The target was a probable RNA 2-phosphotransferase from Pirellulaceae.

Target sequence: MIPLTNHPATEKPPVFRLGGMNKRLTRISKYLTFILRHAPQSIGLNLDADGFASVDELVSNANASGKSITVEQVHQVVAGHETPMFALSDDGQRIQAL

Starting antibody Fv (heavy chain H: and light chain L:, each numbered sequentially; unprefixed residues are the target's): VH: EVQLVESGGGLVKPGGSLKLSCTASGFTFSKDDMSWVRQTPEKRLEWVAFINKDGSKKYYPDTVKGRFTISRDNAENTLYLQMSSLKSEDTAIYYCARILYSALDYWGLGTTLTVSS VL: DIQMTQSPSSLSASLGGRVTITCKASQDIDDNVAWYQHKPGKGPRLLIHYLDLLDPGIPSRFSGSGSGRDYSFSISNLEPEDVATYYCLQTNDGYSFGAGTKLELK

Modelled complex:
């Protein structure tokens, strides 16, 4: 016996997805996107003409504003995305949101 | 400053068509996904269309799928919503909104569509 | 589809007071909630990104919290400009808004 009708699932927009990361790294990723794309000045961060910021300055300023983030976690976030959301400079010292 | 300005709303009879526009300024339009959201007369907010930054992906809820088409012109910093086969249930204030990491961080003032006999 | 059940539908509170609005999702939304303020004749204003991130310029008397299916939004030290309708939005799977909470001052 075969069912006569199955309606396809409702198509929905792609929402932000963080493959392979735990909840803490996911929160850091969303925070980094918020800062680098939307509100760098909320923590006194200046972006260069290409949208890059110093990783050390980002971490220092974020933690001064009440976060608890390490450089290692920032690197884990960059590497953890299945679809790249951030890029590091060649020396790993600067970061931009894509 | 970020600005989104919708236009093109009006009064349309059921079965009619209308195209809404949204002009963007104050940010790099081509880097951001965009959405249309409507507020019904009952004050409910309903998502109606999504388009990614280069226009290659578009999504709609079932309530408007096949009747509405979202599009963008990145050279003109303009978002569009082509609506056809309009129903009285489509009566709403239509907002253009920018997407930041899935949140809708800037909205326009809206443009009103009334679908009435 | 994820349903967002927002309560209360309306509330009345005194200047300087505190209010809390809740949204319950029909399934786990993994903190993917945002909160909006909407005043007549204007577009909705994003107050809080992703659970608890305040949009620039939003006072710290606004806050968000929660986990799983249960989320809360609070305003402390209420001011006259806080009179508005407030909406939650889930973004975990598509977009679903709560029905709204109309805030009035006594």
């Amino acid at each position: 016996m075969i069912p006569l009708t199955n309606h396809p699932a409702t198509e929905k927009p792609p929402v932000f997805r963080l493959g392979g990361m735990n909840k803490r790294l996911t929160r850091i990723s969303k925070y980094l996107t918020f800062i680098l794309r939307h509100a760098p000045q909320s923590i006194g961060l200046n972006l260069d003409a290409d949208g890059f910021a110093s990783v050390d300055e980002l971490v220092s300023n974020a933690n001064a504003s009440g976060k608890s983030i390490t450089v290692e976690q920032v690197h884990q976030v960059v590497a953890g995305h299945e679809t790249p959301m951030f890029a590091l400079s060649d020396d790993g010292q600067r970061i931009q949101a894509l | 400053e970020v600005q989104l300005v919708e236009s093109g709303g009006g009064l349309v009879k059921p079965g009619g068509s209308l195209k809404l526009s949204c002009t963007a300024s104050g940010f790099t339009f081509s880097k951001d996904d965009m959405s249309w959201v409507r507020q019904t007369p009952e004050k409910r907010l309903e998502w109606v269309a999504f388009i990614n930054k280069d226009g290659s992906k578009k999504y709609y809820p079932d309530t408007v799928k096949g009747r509405f088409t979202i599009s963008r012109d990145n050279a003109e910093n303009t978002l569009y919503l082509q609506m056809s086969s309009l129903k009285s249930e489509d009566t709403a204030i239509y907002y253009c909104a920018r997407i930041l990491y899935s949140a809708l961080d800037y909205w326009g003032l809206g443009t009103t569509l009334t679908v009435s006999s | 589809d994820i349903q967002m059940t927002q309560s209360p539908s309306s509330l009345s509170a005194s200047l300087g007071g505190r209010v809390t609005i809740t949204c319950k999702a029909s399934q786990d939304i993994d903190d993917n909630v945002a909160w909006y303020q909407h005043k007549p004749g204007k577009g909705p204003r994003l107050l809080i990104h992703y659970l608890d991130l305040l949009d620039p310029g939003i006072p710290s008397r606004f806050s968000g919290s929660g986990s799983g299916r249960d989320y809360s939004f609070s305003i402390s030290n209420l001011e006259p400009e806080d009179v508005a309708t407030y909406y939650c939005l889930q973004t975990n799977d598509g977009y679903s808004f709560g029905a709204g909470t109309k805030l009035e001052l006594k």

All structures here were computer models, and the effects on binding were predicted from them rather than measured.

The first candidate, L:V33->L in CDR-L1, came out level with the start in the prediction. Neither side chain made steady contact with the target. L:D31 gained a salt bridge to K23, but the start remained the working design.

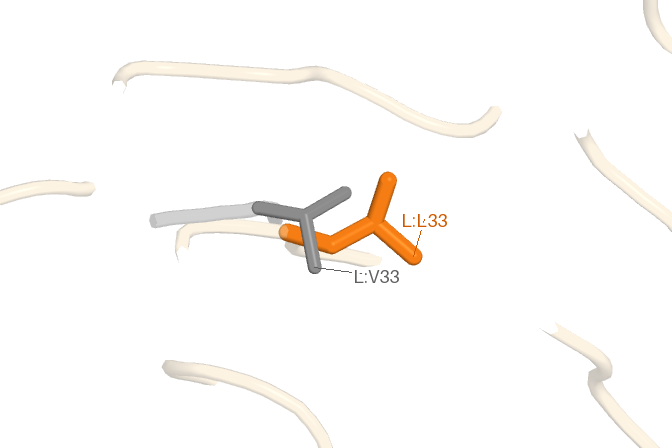
L:V33->L, with no target residue close enough to draw; close-ups show old side chains in gray, new ones in orange and target residues in blue. In every panel, a dashed line is a polar contact in that particular model; the text counts only contacts that most of the models share.

H:L100->G in CDR-H3 was predicted to bind far worse. The leucine had packed against target H38, and the variant could not be docked reliably. Glycine probably both emptied that contact and loosened the loop.

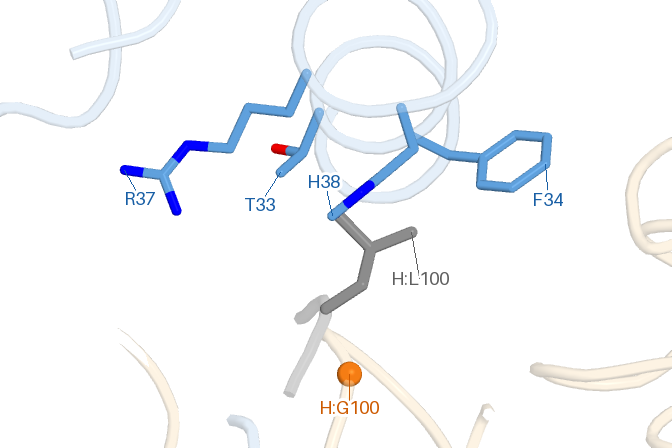
H:L100->G beside target T33, F34, R37 and H38.

H:I99->D/H:S102->W/L:V33->L/L:L51->A came out behind in the prediction. These CDR residues had at most grazed the target, H:S102 at F16 and L:L51 at R27. The new charge or the bulky tryptophan may have disturbed CDR-H3, but without a trustworthy model the cause stayed open.

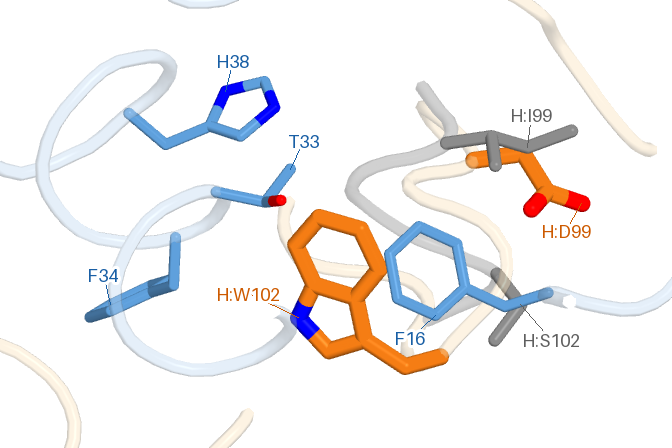
H:S102->W and H:I99->D with target F16, T33, F34 and H38.

With H:L100->I, predicted binding was essentially unchanged. Isoleucine kept the packing on H38, although H:D105 lost its hydrogen bond to that histidine. Either branched hydrophobic side chain seemed to serve, and leucine stayed.

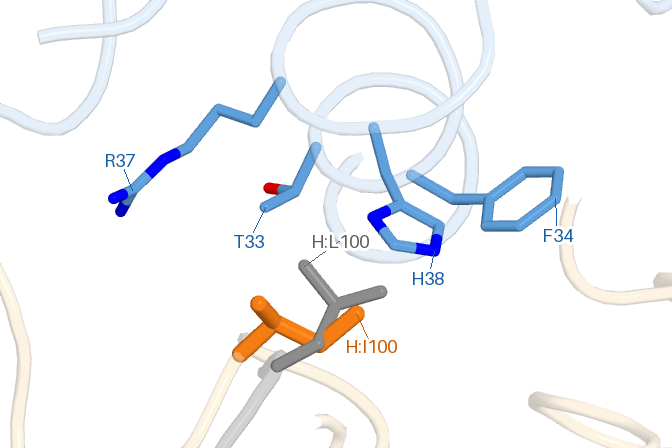
H:L100->I next to target T33, F34, R37 and H38.

H:Y101->H/H:Y106->F/L:D31->E/L:Y95->D was a much poorer predicted binder, with no dependable pose. In CDR-H3, H:Y101 had packed against F16, K30, T33 and M85 and hydrogen-bonded to S29, while H:Y106 only brushed H38. L:D31 had paired with R27, and L:Y95 in CDR-L3 had rested on P13. Lost tyrosine packing was a plausible cause, though no mutation was isolated.

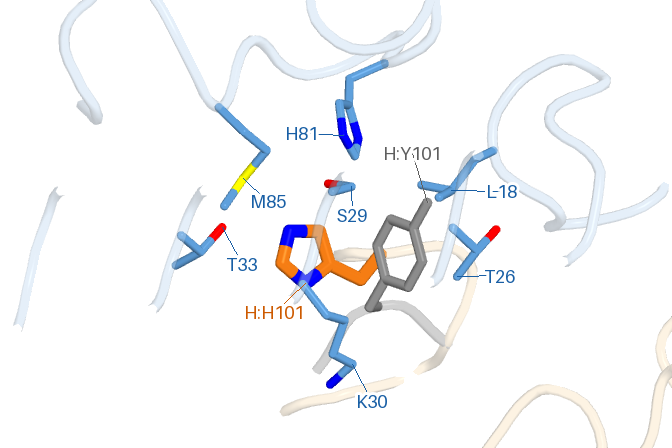
H:Y101->H among target S29, K30, T33 and M85.

H:S102->Q/H:A103->L/L:L51->T/L:D55->S came out ahead in the prediction and became the working design. In CDR-H3, the longer H:Q102 packed against V15 and F16, and H:L103 reached F34, which alanine had not. H:L100 also gained F34. In CDR-L2, L:T51 no longer brushed R27 and L:S55 gave up the aspartate's hydrogen bond to H38. Nearby, L:D31 switched from R27 to K23, and L:N32 lost its bond to K30. Added hydrophobic packing may have outweighed the polar losses, but the credit belonged to the set.

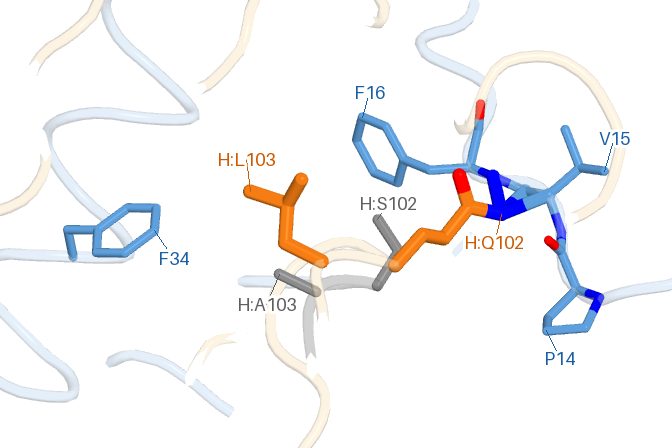
H:S102->Q and H:A103->L with target P14, V15, F16 and F34.

H:I99->G, near the base of CDR-H3, was predicted to bind far better and was carried forward. Isoleucine had made no steady contact and glycine only grazed H38, so the effect looked indirect. H:D32 in CDR-H1 now packed against and hydrogen-bonded to H38, and L:P56 reached S42, while H:Y101 left S29 and K30. Removing the side chain perhaps let the loops settle more closely around the histidine.

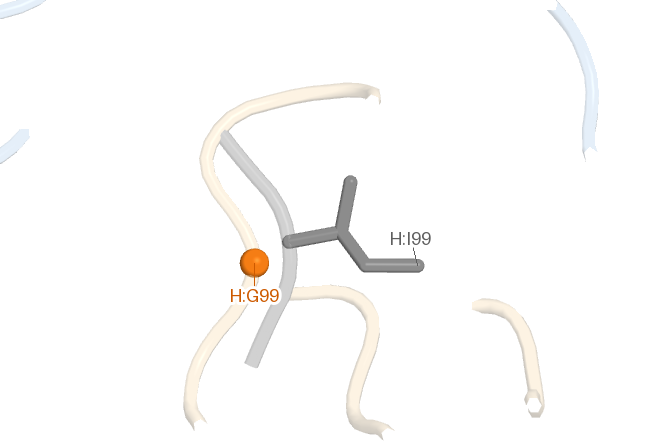
H:I99->G, with no target residue near enough to be drawn.

The prediction put H:K57->L/H:Y101->H/H:L103->Y/L:L53->F far behind, and no reliable complex emerged. H:K57 in CDR-H2 had no steady contact, H:L103 had packed on F34, and L:L53 in CDR-L2 on R27. H:Y101 had by now been hydrogen-bonding to R37 and the backbone of target L98 while packing on F16, T33 and M85. The shorter histidine might not span those partners, though the other mutations could also have contributed.

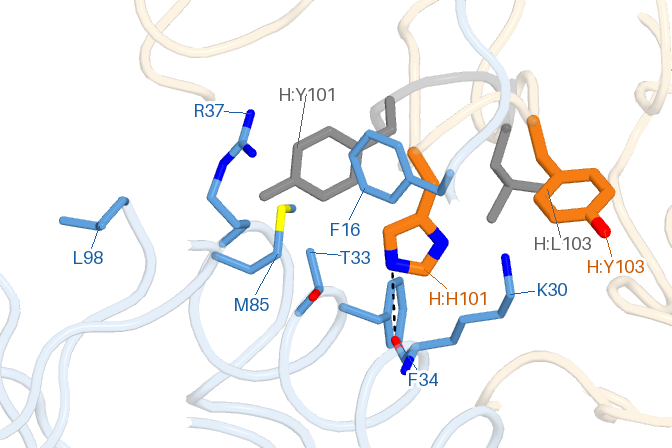
H:Y101->H and H:L103->Y with target F16, T33, F34, R37, M85 and L98.

H:Q102->E gave a better predicted binder and the new working design. Glutamate kept glutamine's packing on F16 and its hydrogen bond to that residue's backbone, and added a salt bridge to K30. Charge pairing from a side chain of the same size apparently outweighed the lost packing on P14 and V15 and a lost hydrogen bond from H:R98 to H38.

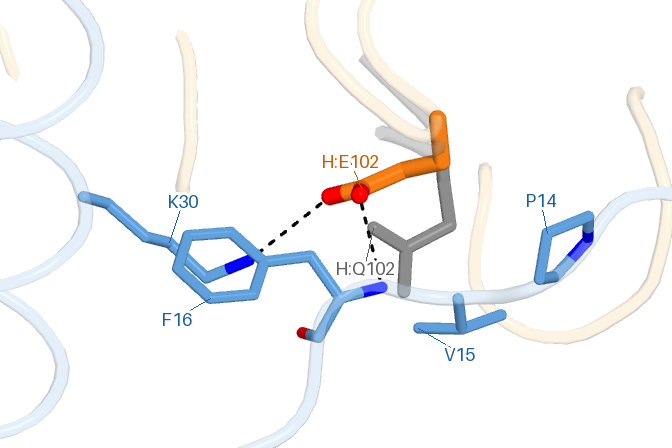
H:Q102->E near target P14, V15, F16 and K30.

H:Y101->P/L:P56->S/L:N92->E/L:Y95->L fell far behind in the prediction. The pose shifted, and H:P101 touched P13 instead of any of the tyrosine's partners. L:S56 in CDR-L2 only skimmed F34, A39 and S42, where proline had packed. In CDR-L3, L:L95 still met P13, and L:E92 turned a hydrogen bond with R17 into a salt bridge, evidently too little to compensate.

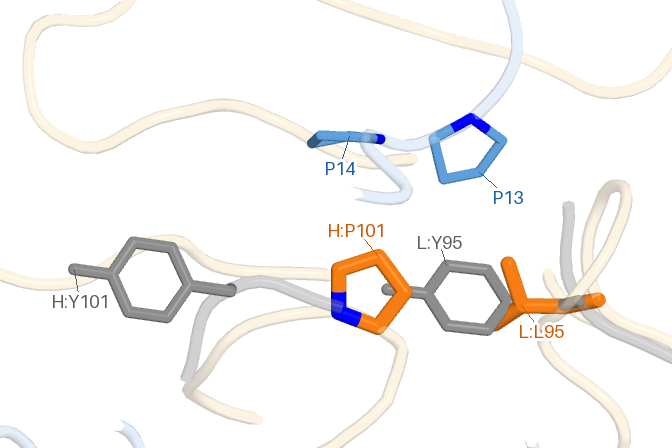
H:Y101->P and L:Y95->L with target P13 and P14, the old binder laid onto the new pose.

H:Y59->E in CDR-H2 was predicted to bind worse. The ring had lain along E11, K12 and P13 in the target's N-terminal loop, whereas glutamate packed only on P14. H:D62 ended up close to the like-charged E11, and H:E102 lost its hold on F16. A broad ring seemed to suit this stretch better than another acid.

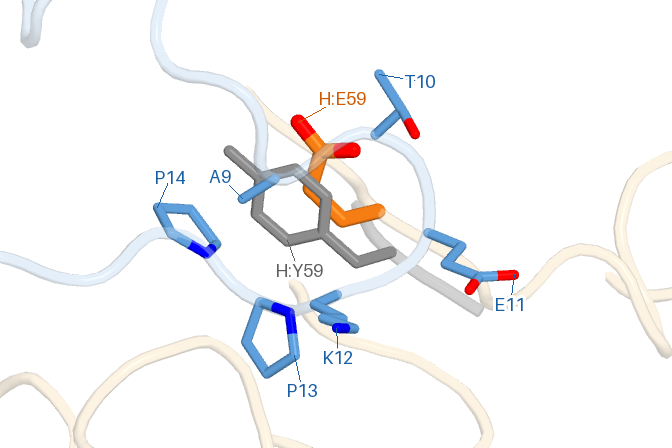
H:Y59->E alongside target E11, K12, P13 and P14.

H:L103->F was also a poorer predicted binder. Phenylalanine packed on F34 as leucine had, and H:R98 regained its bond to H38, but H:E102 lost its hydrogen bond to the F16 backbone. The larger ring may have nudged its neighbor out of position.

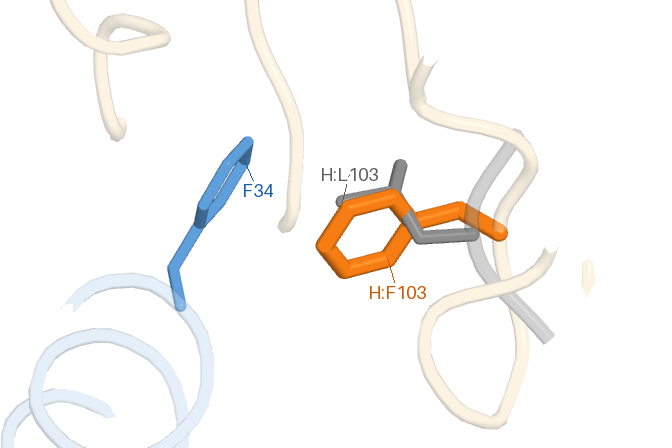
H:L103->F against target F34.

The prediction placed L:T91->L in CDR-L3 behind the working design. Both side chains made only glancing contact with V15, so the contacts did not explain the decline.

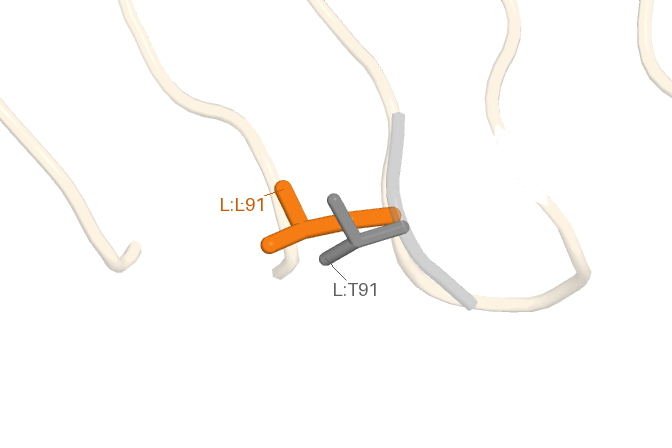
L:T91->L, with no target residue within drawing range.

Predicted binding was far worse with L:Y50->N in CDR-L2. Tyrosine had covered T26, R27 and K30 on a target helix, while asparagine reached only K30, packing and hydrogen-bonding there. H:L100 also lost F34 and H38, and H:Y101 lost T33. The ring, lying on the long lysine and arginine side chains, probably helped seat the wider interface.

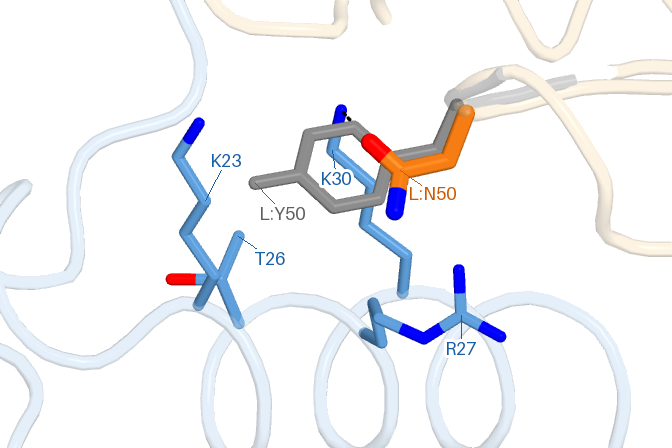
L:Y50->N beside target K23, T26, R27 and K30.

H:Y59->F/H:D105->S/L:P56->V/L:D93->G came out behind in the prediction. H:F59 preserved the ring's packing and added P14, and L:V56 kept proline's partners. H:S105 in CDR-H3 still hydrogen-bonded to H38 but no longer packed on F34, while L:G93 in CDR-L3 gave up a salt bridge and packing with K12. The two aspartates were the likelier losses, though neither was tested alone.

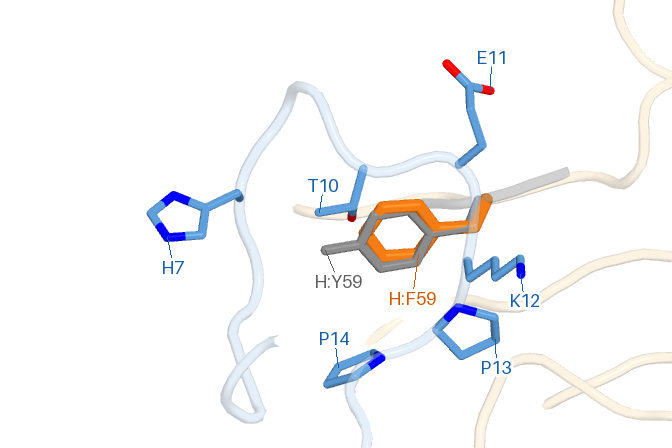
H:Y59->F with target E11, K12, P13 and P14.

L:Y50->R was predicted to bind far worse and could not be placed with confidence. It removed the ring from T26, R27 and K30, as asparagine had, and its positive charge would probably also be repelled by this basic patch.

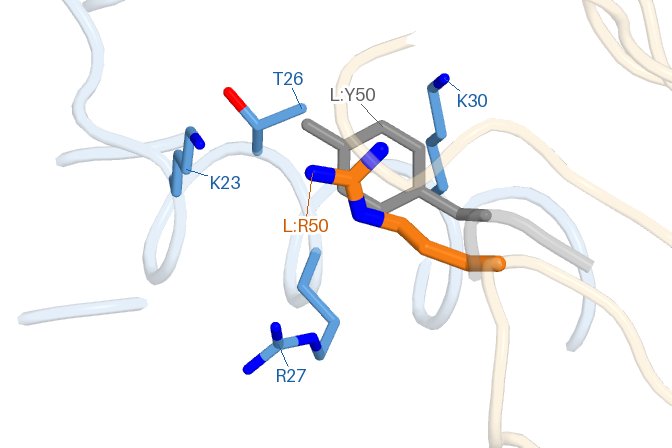
L:Y50->R near target K23, T26, R27 and K30.

H:G99->Y/H:L100->Q/H:D105->N/L:D30->Q made a far poorer predicted binder, again without a credible pose. It restored bulk at H:99 and made H:100 polar where leucine had packed on T33, F34, R37 and H38. It also neutralized H:D105, a partner of H38, and L:D30 in CDR-L1, which had paired with K23. Any of these could have contributed.

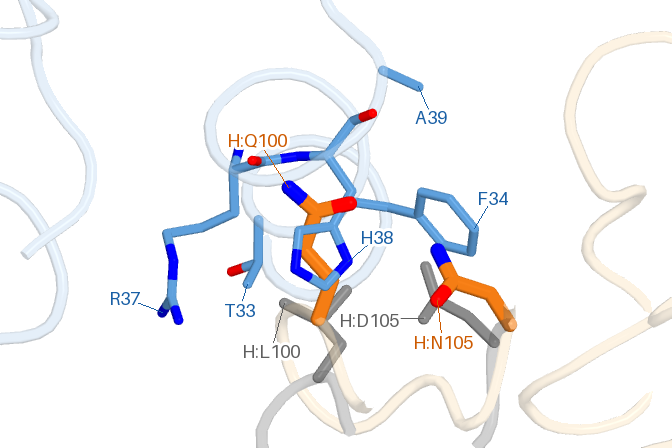
H:L100->Q and H:D105->N with target T33, F34, R37, H38 and A39, the variant laid onto the earlier pose.

H:R98->T at the base of CDR-H3 came out far behind in the prediction. Arginine had packed on H38, and threonine made no steady contact. H:D32 also lost its packing on H38, and both H:L103 and the framework residue L:L46 lost F34, suggesting that the arginine supported the surrounding loops.

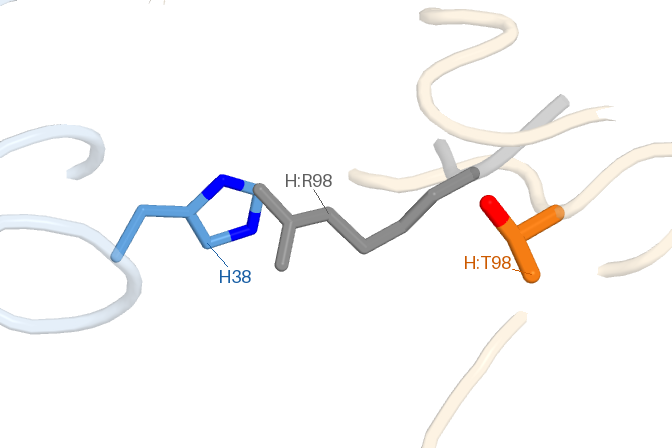
H:R98->T near target H38.

The best design carried H:I99->G/H:S102->E/H:A103->L/L:L51->T/L:D55->S. It had a confidently modelled interface and was predicted to bind far better than the start.

Final sequence: VH: EVQLVESGGGLVKPGGSLKLSCTASGFTFSKDDMSWVRQTPEKRLEWVAFINKDGSKKYYPDTVKGRFTISRDNAENTLYLQMSSLKSEDTAIYYCARGLYELLDYWGLGTTLTVSS VL: DIQMTQSPSSLSASLGGRVTITCKASQDIDDNVAWYQHKPGKGPRLLIHYTDLLSPGIPSRFSGSGSGRDYSFSISNLEPEDVATYYCLQTNDGYSFGAGTKLELK

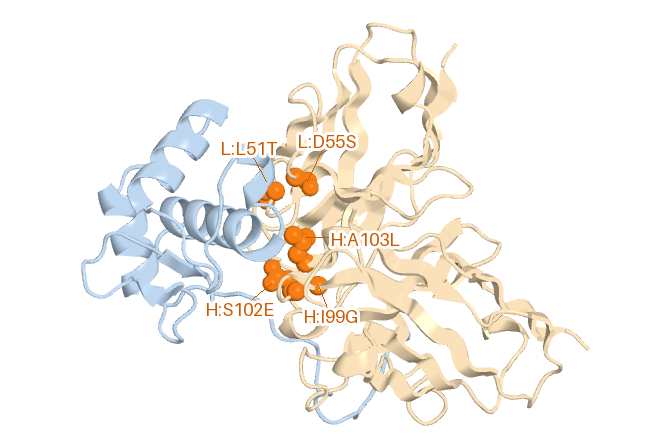
The final complex, with the target in pale blue, the binder in pale orange and side chains that differ from the start as orange spheres.

Overall, the predictions favored close packing around target F34 and H38. That meant a branched hydrophobic residue at H:100, leucine rather than phenylalanine at H:103, the long arginine at H:98 and glycine at H:99, with H:D32 and H:D105 hydrogen-bonding to the histidine. They also favored aromatic rings at L:50 over T26, R27 and K30, and at H:59 along E11 to P13. Tyrosine at H:101, spanning F16, T33, R37 and M85, looked important too, although it was only ever replaced alongside other residues.

Acids suited the target's basic side chains. The clearest evidence was H:E102 with K30, and the final model also paired H:D32 with R37, L:D30 and L:D31 with K23, L:D52 with R27, and L:D1 and L:D93 with K12. The predictions argued against an acid at H:59 near E11, a positive or small polar residue at L:50, stripping the side chain from H:100, and extra bulk at H:99 or L:91, even though those two positions scarcely touched the target.